A helix-turn-helix domain protein from an unclassified Caudoviricetes phage sets a binder a mixed chemical problem. Hydrophobic side chains lie beside short strands and charged residues, so covering the former means also finding partners for polar groups that would otherwise bond to water. The binder here is a nanobody, with residues numbered sequentially along each chain. All structures and binding effects described come from computation, not experiment.

The target sequence is: MKQMKPYGLVDRNIILNKNLSLEAKGIYGILMSLDGTDFELDEICECVSEGKEVVEKALNELVNHGFISFEK

The starting nanobody is: QVQLVESGGGLVQAGGSLRLSCAASGFTFSSIAIHWYRQAPGKEREWVAAISDDGSITHYADSVKGRFTISRDNAKNTVYLQMNSLKPEDTAVYYCNVIYFYSGGSAYHYWGQGTQVTVSA

The two are predicted to dock like this:
Amino acid sequence: MKQMKPYGLVDRNIILNKNLSLEAKGIYGILMSLDGTDFELDEICECVSEGKEVVEKALNELVNHGFISFEK
Amino acid sequence: QVQLVESGGGLVQAGGSLRLSCAASGFTFSSIAIHWYRQAPGKEREWVAAISDDGSITHYADSVKGRFTISRDNAKNTVYLQMNSLKPEDTAVYYCNVIYFYSGGSAYHYWGQGTQVTVSA
Repeated sequence: MKQMKPYGLVDRNIILNKNLSLEAKGIYGILMSLDGTDFELDEICECVSEGKEVVEKALNELVNHGFISFEK
Repeated sequence: QVQLVESGGGLVQAGGSLRLSCAASGFTFSSIAIHWYRQAPGKEREWVAAISDDGSITHYADSVKGRFTISRDNAKNTVYLQMNSLKPEDTAVYYCNVIYFYSGGSAYHYWGQGTQVTVSA
């Protein structure tokens, strides 16, 4: 495993965005905290207590606000 | 494979302008939201701006609002960052970045190699 810092950094201009839900902000923080160039949706789900449906809804919110992309 | 290549950096005096380009290949560019980040010497990488896949949604860090404009030309598979009224504190390596999800649940988080912007007093 590569060296990881004991903390992750999230950009205040994103995490304090009033137009994003709490779930979207949490998921964005997880995305930015994951190390590496690839990962699986299941890895994101393992970081939260909510079900996959909540995670997918939060990801769709990030897509709809223009922050991430899904393959059509 | 997705590749992101930044260009357009250079040396400019305070108050000047530069336009950065991020060229993408390896997937349909019009389906990708693109971010710009920057990293000054000795500092953590910080987010600057984002543009949605079709260009209809843009976001900016407070420190650059009113001075920087993100845009895209999907026919050329390129995103631009127009930087006006540059300040010495804008000196950094500028990176473009994408987080892209495939329908099977795999995701990729790609960075370009960066382009240096230096703003002299």

The nanobody's CDR3 loop forms backbone hydrogen bonds with the target's S69 and E71 on one side and T37, F39 and L41 on the other, while its F101 rests among target F39, I44, L59, I68 and F70. CDR1 and CDR2 meet the target from H65 to S69, and framework residues reach K5, D11 and N13. Each candidate is made from, and compared with, the working design, the best one so far.

The first candidate combines S31Q in CDR1 with G105L and Y108W in CDR3, and predicted affinity is essentially unchanged. Q31 gains a backbone hydrogen bond to target S69, and W108 a hydrogen bond to target D38. L105 merely keeps glycine's backbone bond to target L41, and framework W47 loses its bond to target D11. The starting sequence remains the working design.

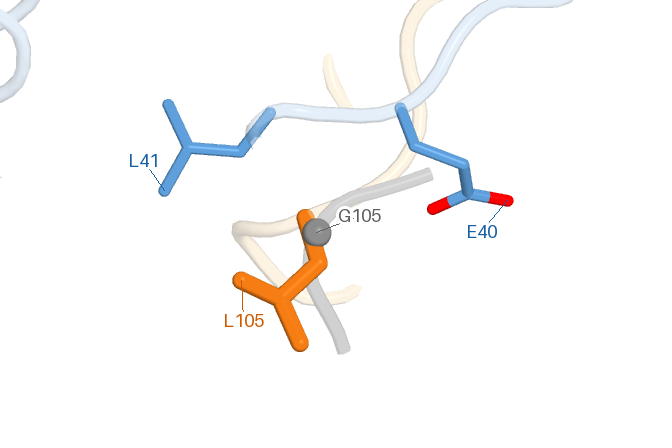
G105L beside target E40 and L41, with the old side chain in gray, the new one in orange and target residues in blue. Dashes in these pictures mark polar contacts in a single prediction; the discussion ignores those that don't recur across predictions.

With I99V and Y108D, both in CDR3, the nanobody is predicted to bind far more weakly, and no reliable complex emerges. I99 had lain against target L31 and I68, and Y108 against target D38. Valine may be too short, and aspartate may repel D38, but neither explanation is tested alone. Both mutations are dropped.

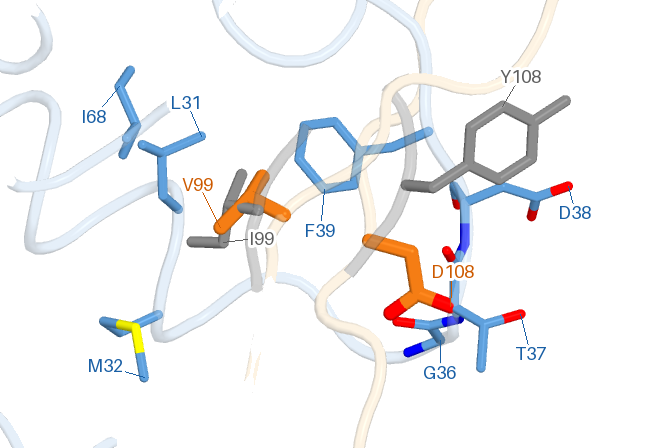
I99V and Y108D laid onto the earlier design's pose, near target L31, D38 and I68.

Pairing I51L in CDR2 with G105A leaves predicted affinity about level. Either side chain at 51 only grazes target G66. The new methyl group at 105 touches target L41, while the binder's I99 loses its backbone bond to target S69. The working design stays as it is.

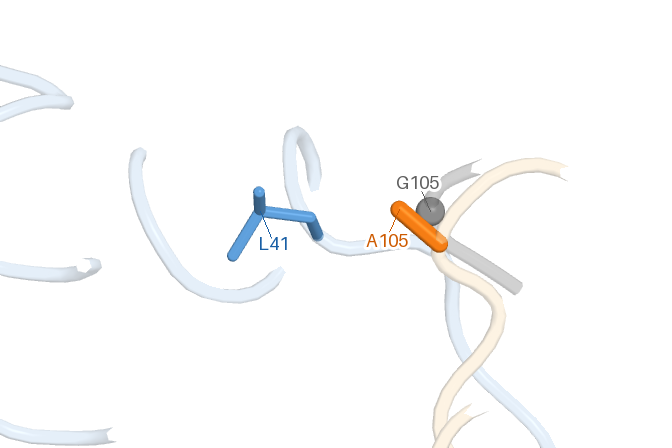
G105A next to target L41.

The CDR3 pair Y102I and G105W is predicted to bind about as tightly as the working design. Isoleucine preserves tyrosine's contact with target E71, and tryptophan spreads across target L41, E56, L59, N60 and F70. A broader contact evidently need not bring a net gain, and neither mutation is kept.

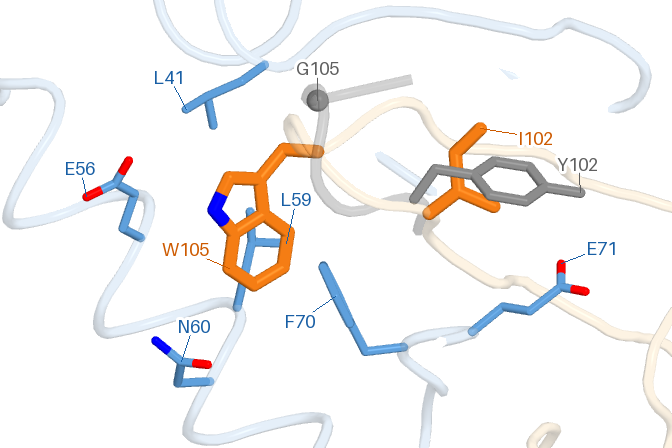
G105W and Y102I with target L41, E56, L59, N60, F70 and E71.

Predicted affinity increases with Y102R and Y108R. The tyrosines had leaned on target E71 and D38, respectively, whereas both arginines form salt bridges with D38. Supplying positive charge to this carboxylate is the likely benefit, although the two contributions cannot be separated. This candidate becomes the working design.

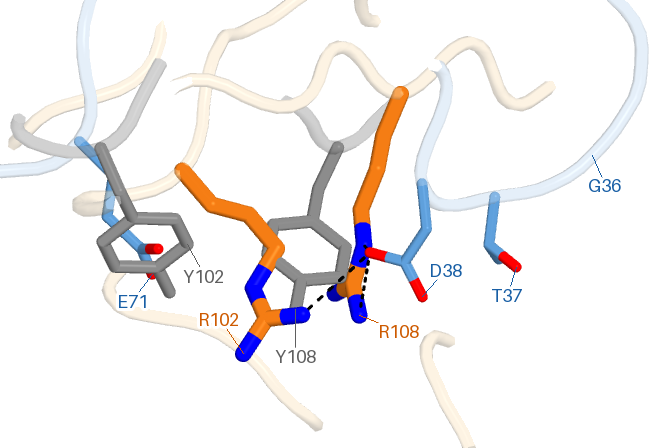
Y108R and Y102R near target T37, D38 and E71.

The single CDR1 mutation A33Y is predicted to bind much more weakly, with no trustworthy placement on the target. A33 sits against target I68 and bonds through the backbone to S69. So close an approach probably leaves no room for an aromatic ring, and alanine is retained.

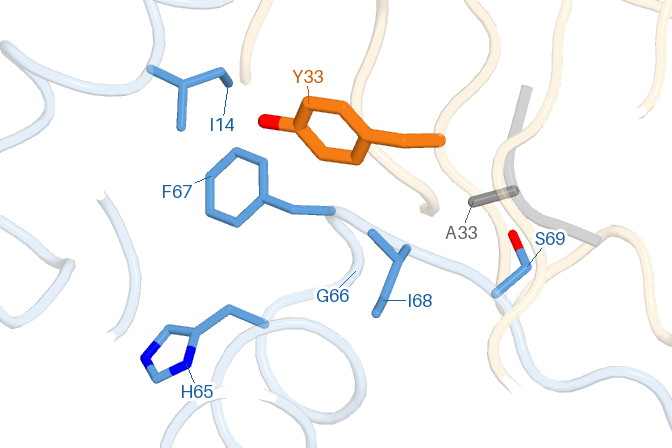
A33Y beside target G66, F67, I68 and S69.

When H35F in CDR1, D53K in CDR2 and F101R in CDR3 are combined, predicted affinity decreases. F35 cannot make histidine's hydrogen bond to the backbone of target F67, and K53 gives up a salt bridge with target K72. R101 keeps its backbone bonds but loses phenylalanine's packing with target L31, I44, L59 and I68, a patch poorly suited to a charge. Any of these losses could matter, and the set is discarded.

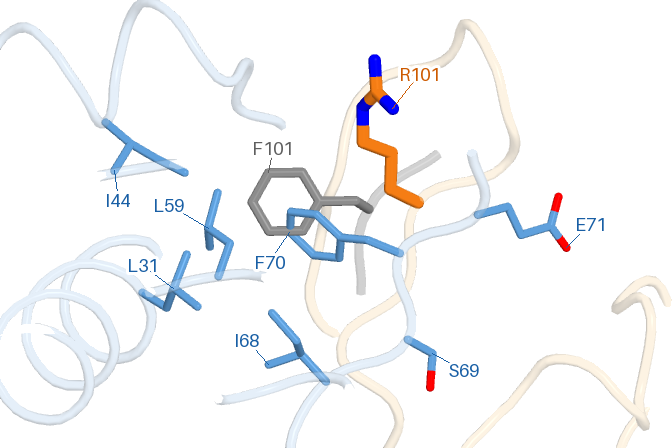
F101R at the patch formed by target L31, I44, L59, I68 and F70.

A candidate carrying S31E, together with S103R and H109F in CDR3, is predicted to bind more tightly. Where serine barely reached target E71, R103 hydrogen-bonds to E71 and K72. F109 exchanges histidine's hydrogen bonds to the target backbone for packing against L31, M32, D35 and F39, a largely hydrophobic surface. E31 makes less contact than serine did, which suggests that the gain comes from CDR3. All three enter the working design.

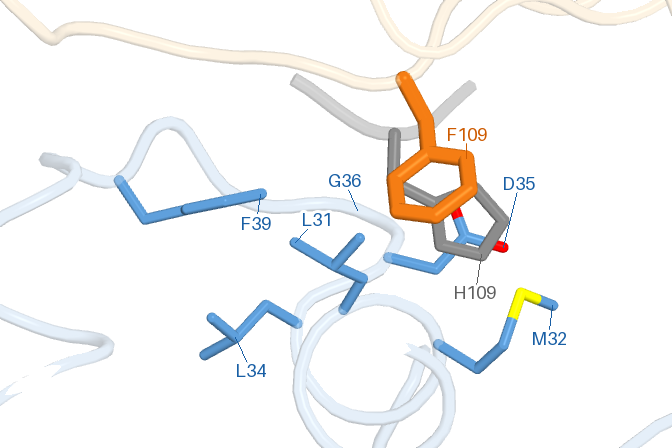
H109F among target L31, M32, L34, D35, G36 and F39.

Introducing I32V in CDR1 with I99N and R108K lowers predicted affinity sharply and leaves the binding arrangement uncertain. I32 had only brushed target S69, but I99 lay against target L31 and R108 paired with target D38. Since lysine preserves the charge, a polar asparagine in hydrophobic surroundings is a plausible but unproven cause. None is adopted.

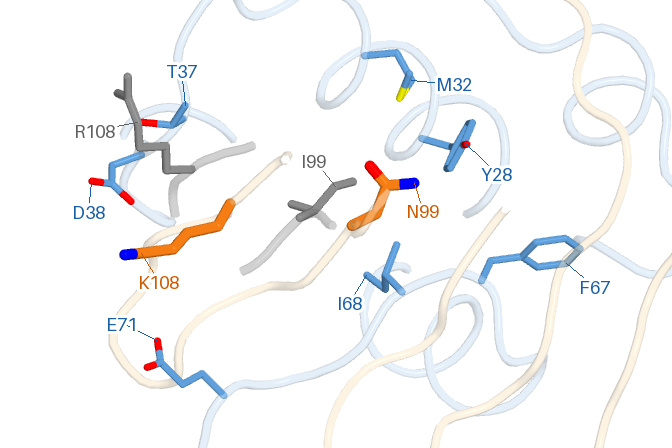
I99N and R108K with nearby target residues, including Y28, M32, D38 and I68.

E31D, the CDR2 mutation I57V and F109N together are predicted to weaken binding. D31 adds hydrogen bonds to target S69 and K72, but the shorter V57 slackens its contact with target H65. N109 touches only target D35, leaving behind L31, M32 and F39. The lost hydrophobic packing may outweigh the new bonds, and the working design stands.

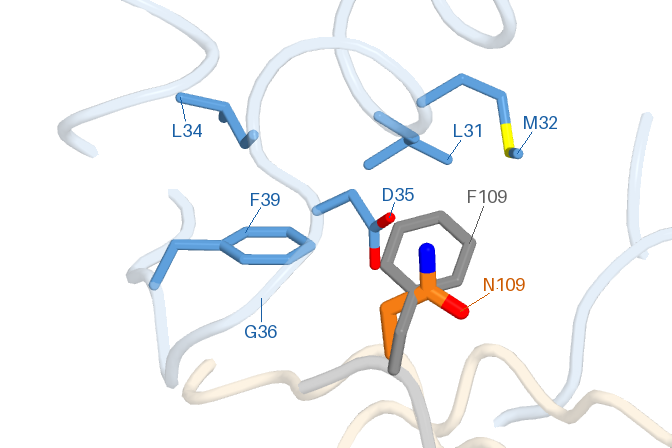
F109N near target L31, M32, D35 and F39.

A107G, alone in CDR3, is predicted to bind more tightly. The backbone bond to target F39 survives, though the methyl group's contact with it is gone. Elsewhere, the binder's I99 regains its backbone bond to target S69 and shifts from L31 to I68, while its D53 pairs with target K72. Glycine may let the loop settle more comfortably between the target's strands, and it is carried forward.

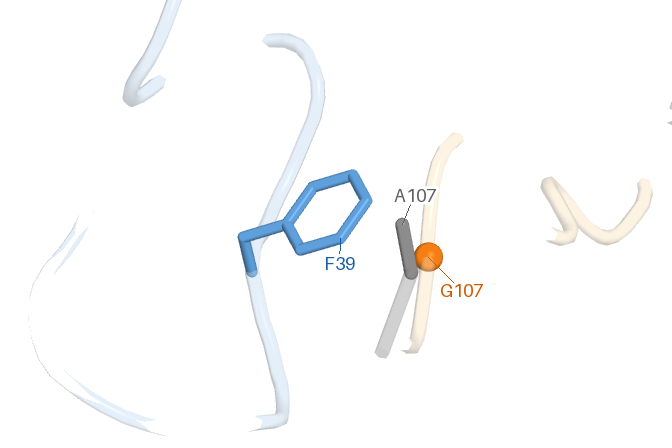
A107G alongside target F39.

With G105L and F109A, predicted affinity falls. L105 touches target L41 and F70 but here lacks the backbone bond to L41. Alanine scarcely reaches the target where phenylalanine covered L31, M32 and F39. Because G105L appeared earlier in a neutral combination, the missing ring is the likelier cause. Both are set aside.

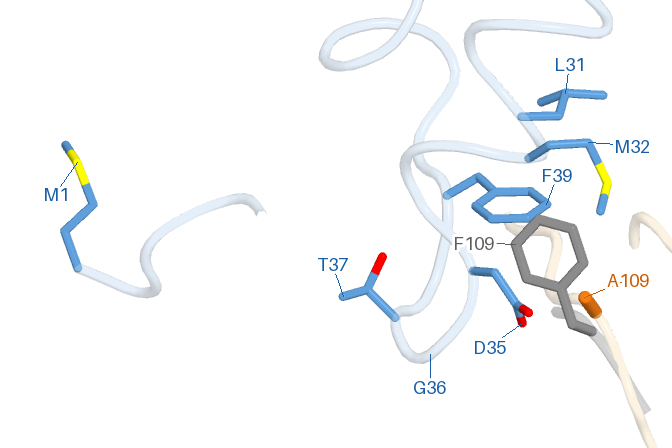
F109A facing target L31, M32, D35 and F39.

The combination of F101T and G107Y is predicted to bind far more weakly, and its position on the target cannot be assigned with confidence. Threonine is probably too small and polar to replace F101 in its hydrophobic patch, while tyrosine may crowd the backbone pairing of residue 107 with target F39. The working design keeps both original residues.

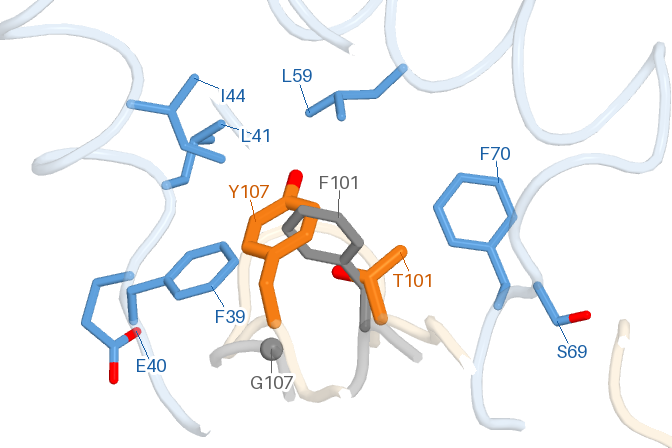
F101T and G107Y near target F39, L41, I44, L59 and F70.

Predicted affinity decreases with I32Q and F101M. Q32 only skims target S69, against which isoleucine had packed. M101 still touches target F39 and F70, but loses L31, I44, L59 and I68 along with the backbone bond to S69. Hydrophobicity without the ring's shape may be insufficient here, though I32Q could share the blame. Neither is retained.

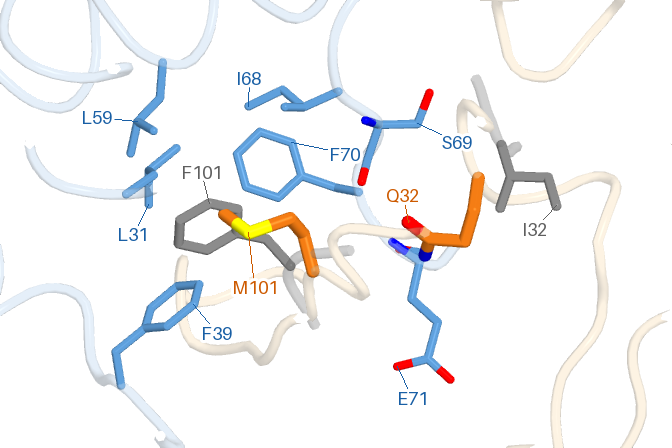
F101M and I32Q with target L31, F39, L59, I68, S69 and F70.

S52R in CDR2 with G104D in CDR3 gives an increase in predicted affinity. Serine hardly reached target G66, whereas the long arginine lies along N64 and G66 and hydrogen-bonds to the N64 backbone at the end of a helix. Like the glycine it replaces, D104 has no lasting target contact, so R52 is the more apparent contributor. Both join the working design.

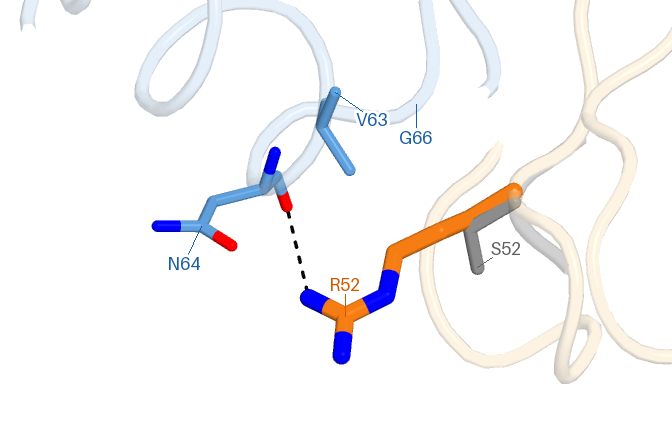
S52R beside target V63, N64 and G66.

A candidate with I99R and Y100K in CDR3 is predicted to bind much more weakly. K100 forms a salt bridge with target E71 but loses tyrosine's contact with S69. R99 hydrogen-bonds to target Y28 and still touches I68, yet no longer makes the backbone bond to S69. The new polar contacts may not repay disturbed strand pairing and a charge placed beside I68, and the pair is dropped.

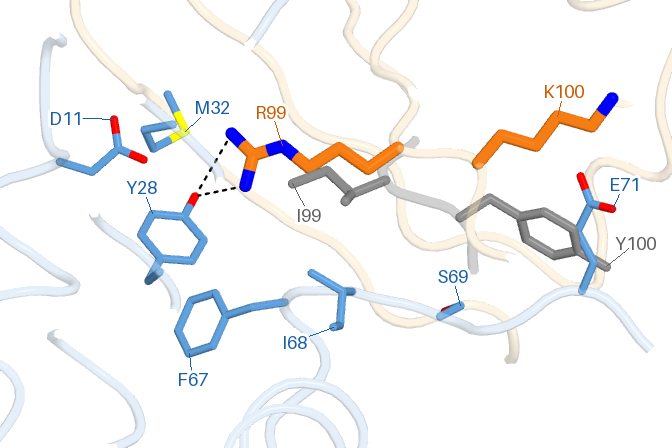
I99R and Y100K with target Y28, I68, S69 and E71.

Combining A33P, G107L and F109H produces a large decrease in predicted affinity. Proline has no amide hydrogen to donate, and the bond from residue 33 to target S69 disappears. L107 keeps its backbone bond to target F39 and adds contacts with L31 and L34. H109 turns toward target L31, M32 and D35, abandoning phenylalanine's contacts with T37 and F39. Lost backbone pairing may explain the result, and the working design is unchanged.

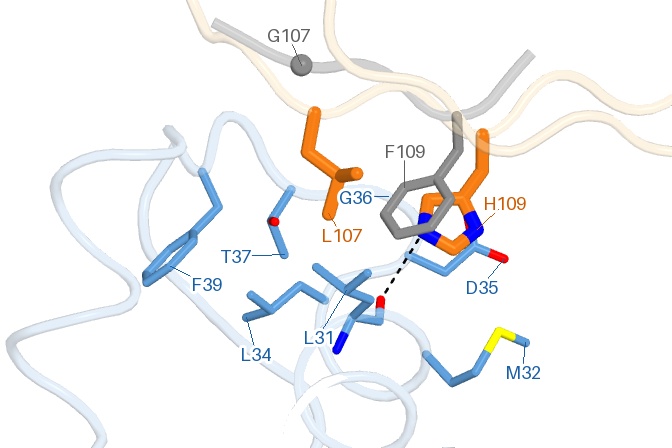
F109H and G107L near target L31, M32, L34, T37 and F39.

The best design overall is therefore the one completed by S52R and G104D, which also carries S31E, Y102R, S103R, A107G, Y108R and H109F. Its interface is modelled with confidence, and it is predicted to bind far more tightly than the starting nanobody.

Its sequence is: QVQLVESGGGLVQAGGSLRLSCAASGFTFSEIAIHWYRQAPGKEREWVAAIRDDGSITHYADSVKGRFTISRDNAKNTVYLQMNSLKPEDTAVYYCNVIYFRRDGSGRFYWGQGTQVTVSA

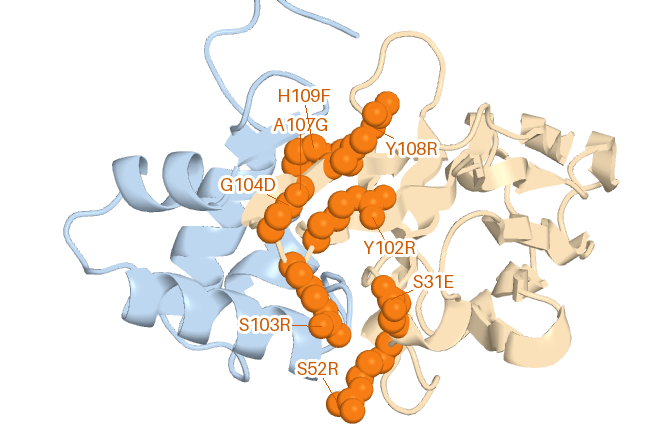
The whole final complex, with the target in pale blue, the binder in pale orange and side chains that differ from the start as orange spheres.

For this target, the predictions favor a CDR3 that pairs its backbone with the target on both sides, at S69 and E71 and at T37, F39 and L41. Within that loop, they favor phenylalanine at 101 for the patch around target I44, L59, I68 and F70, isoleucine at 99 beside target I68, and phenylalanine at 109 against target F39. The evidence for these comes from combined mutations. Single mutations support small residues at the close approaches, alanine at binder position 33 and glycine at 107.

Around this core, the predictions favor long, positive side chains on the binder: R108 for target D38, R103 for E71 and the K72 backbone, and R52 for the N64 backbone. R102 arrives with R108 but has no steady contact in the final model. The binder's H35 and D53 supply polar partners for the target's F67 backbone and K72. The changes to avoid are those that accompany weaker predicted binding: bulk at 33 or 107, proline at 33, smaller or polar replacements at 99, 101 and 109, and negative charge facing target D38. Extra bulk at 105 brings no evident predicted benefit, even when it touches more of the target.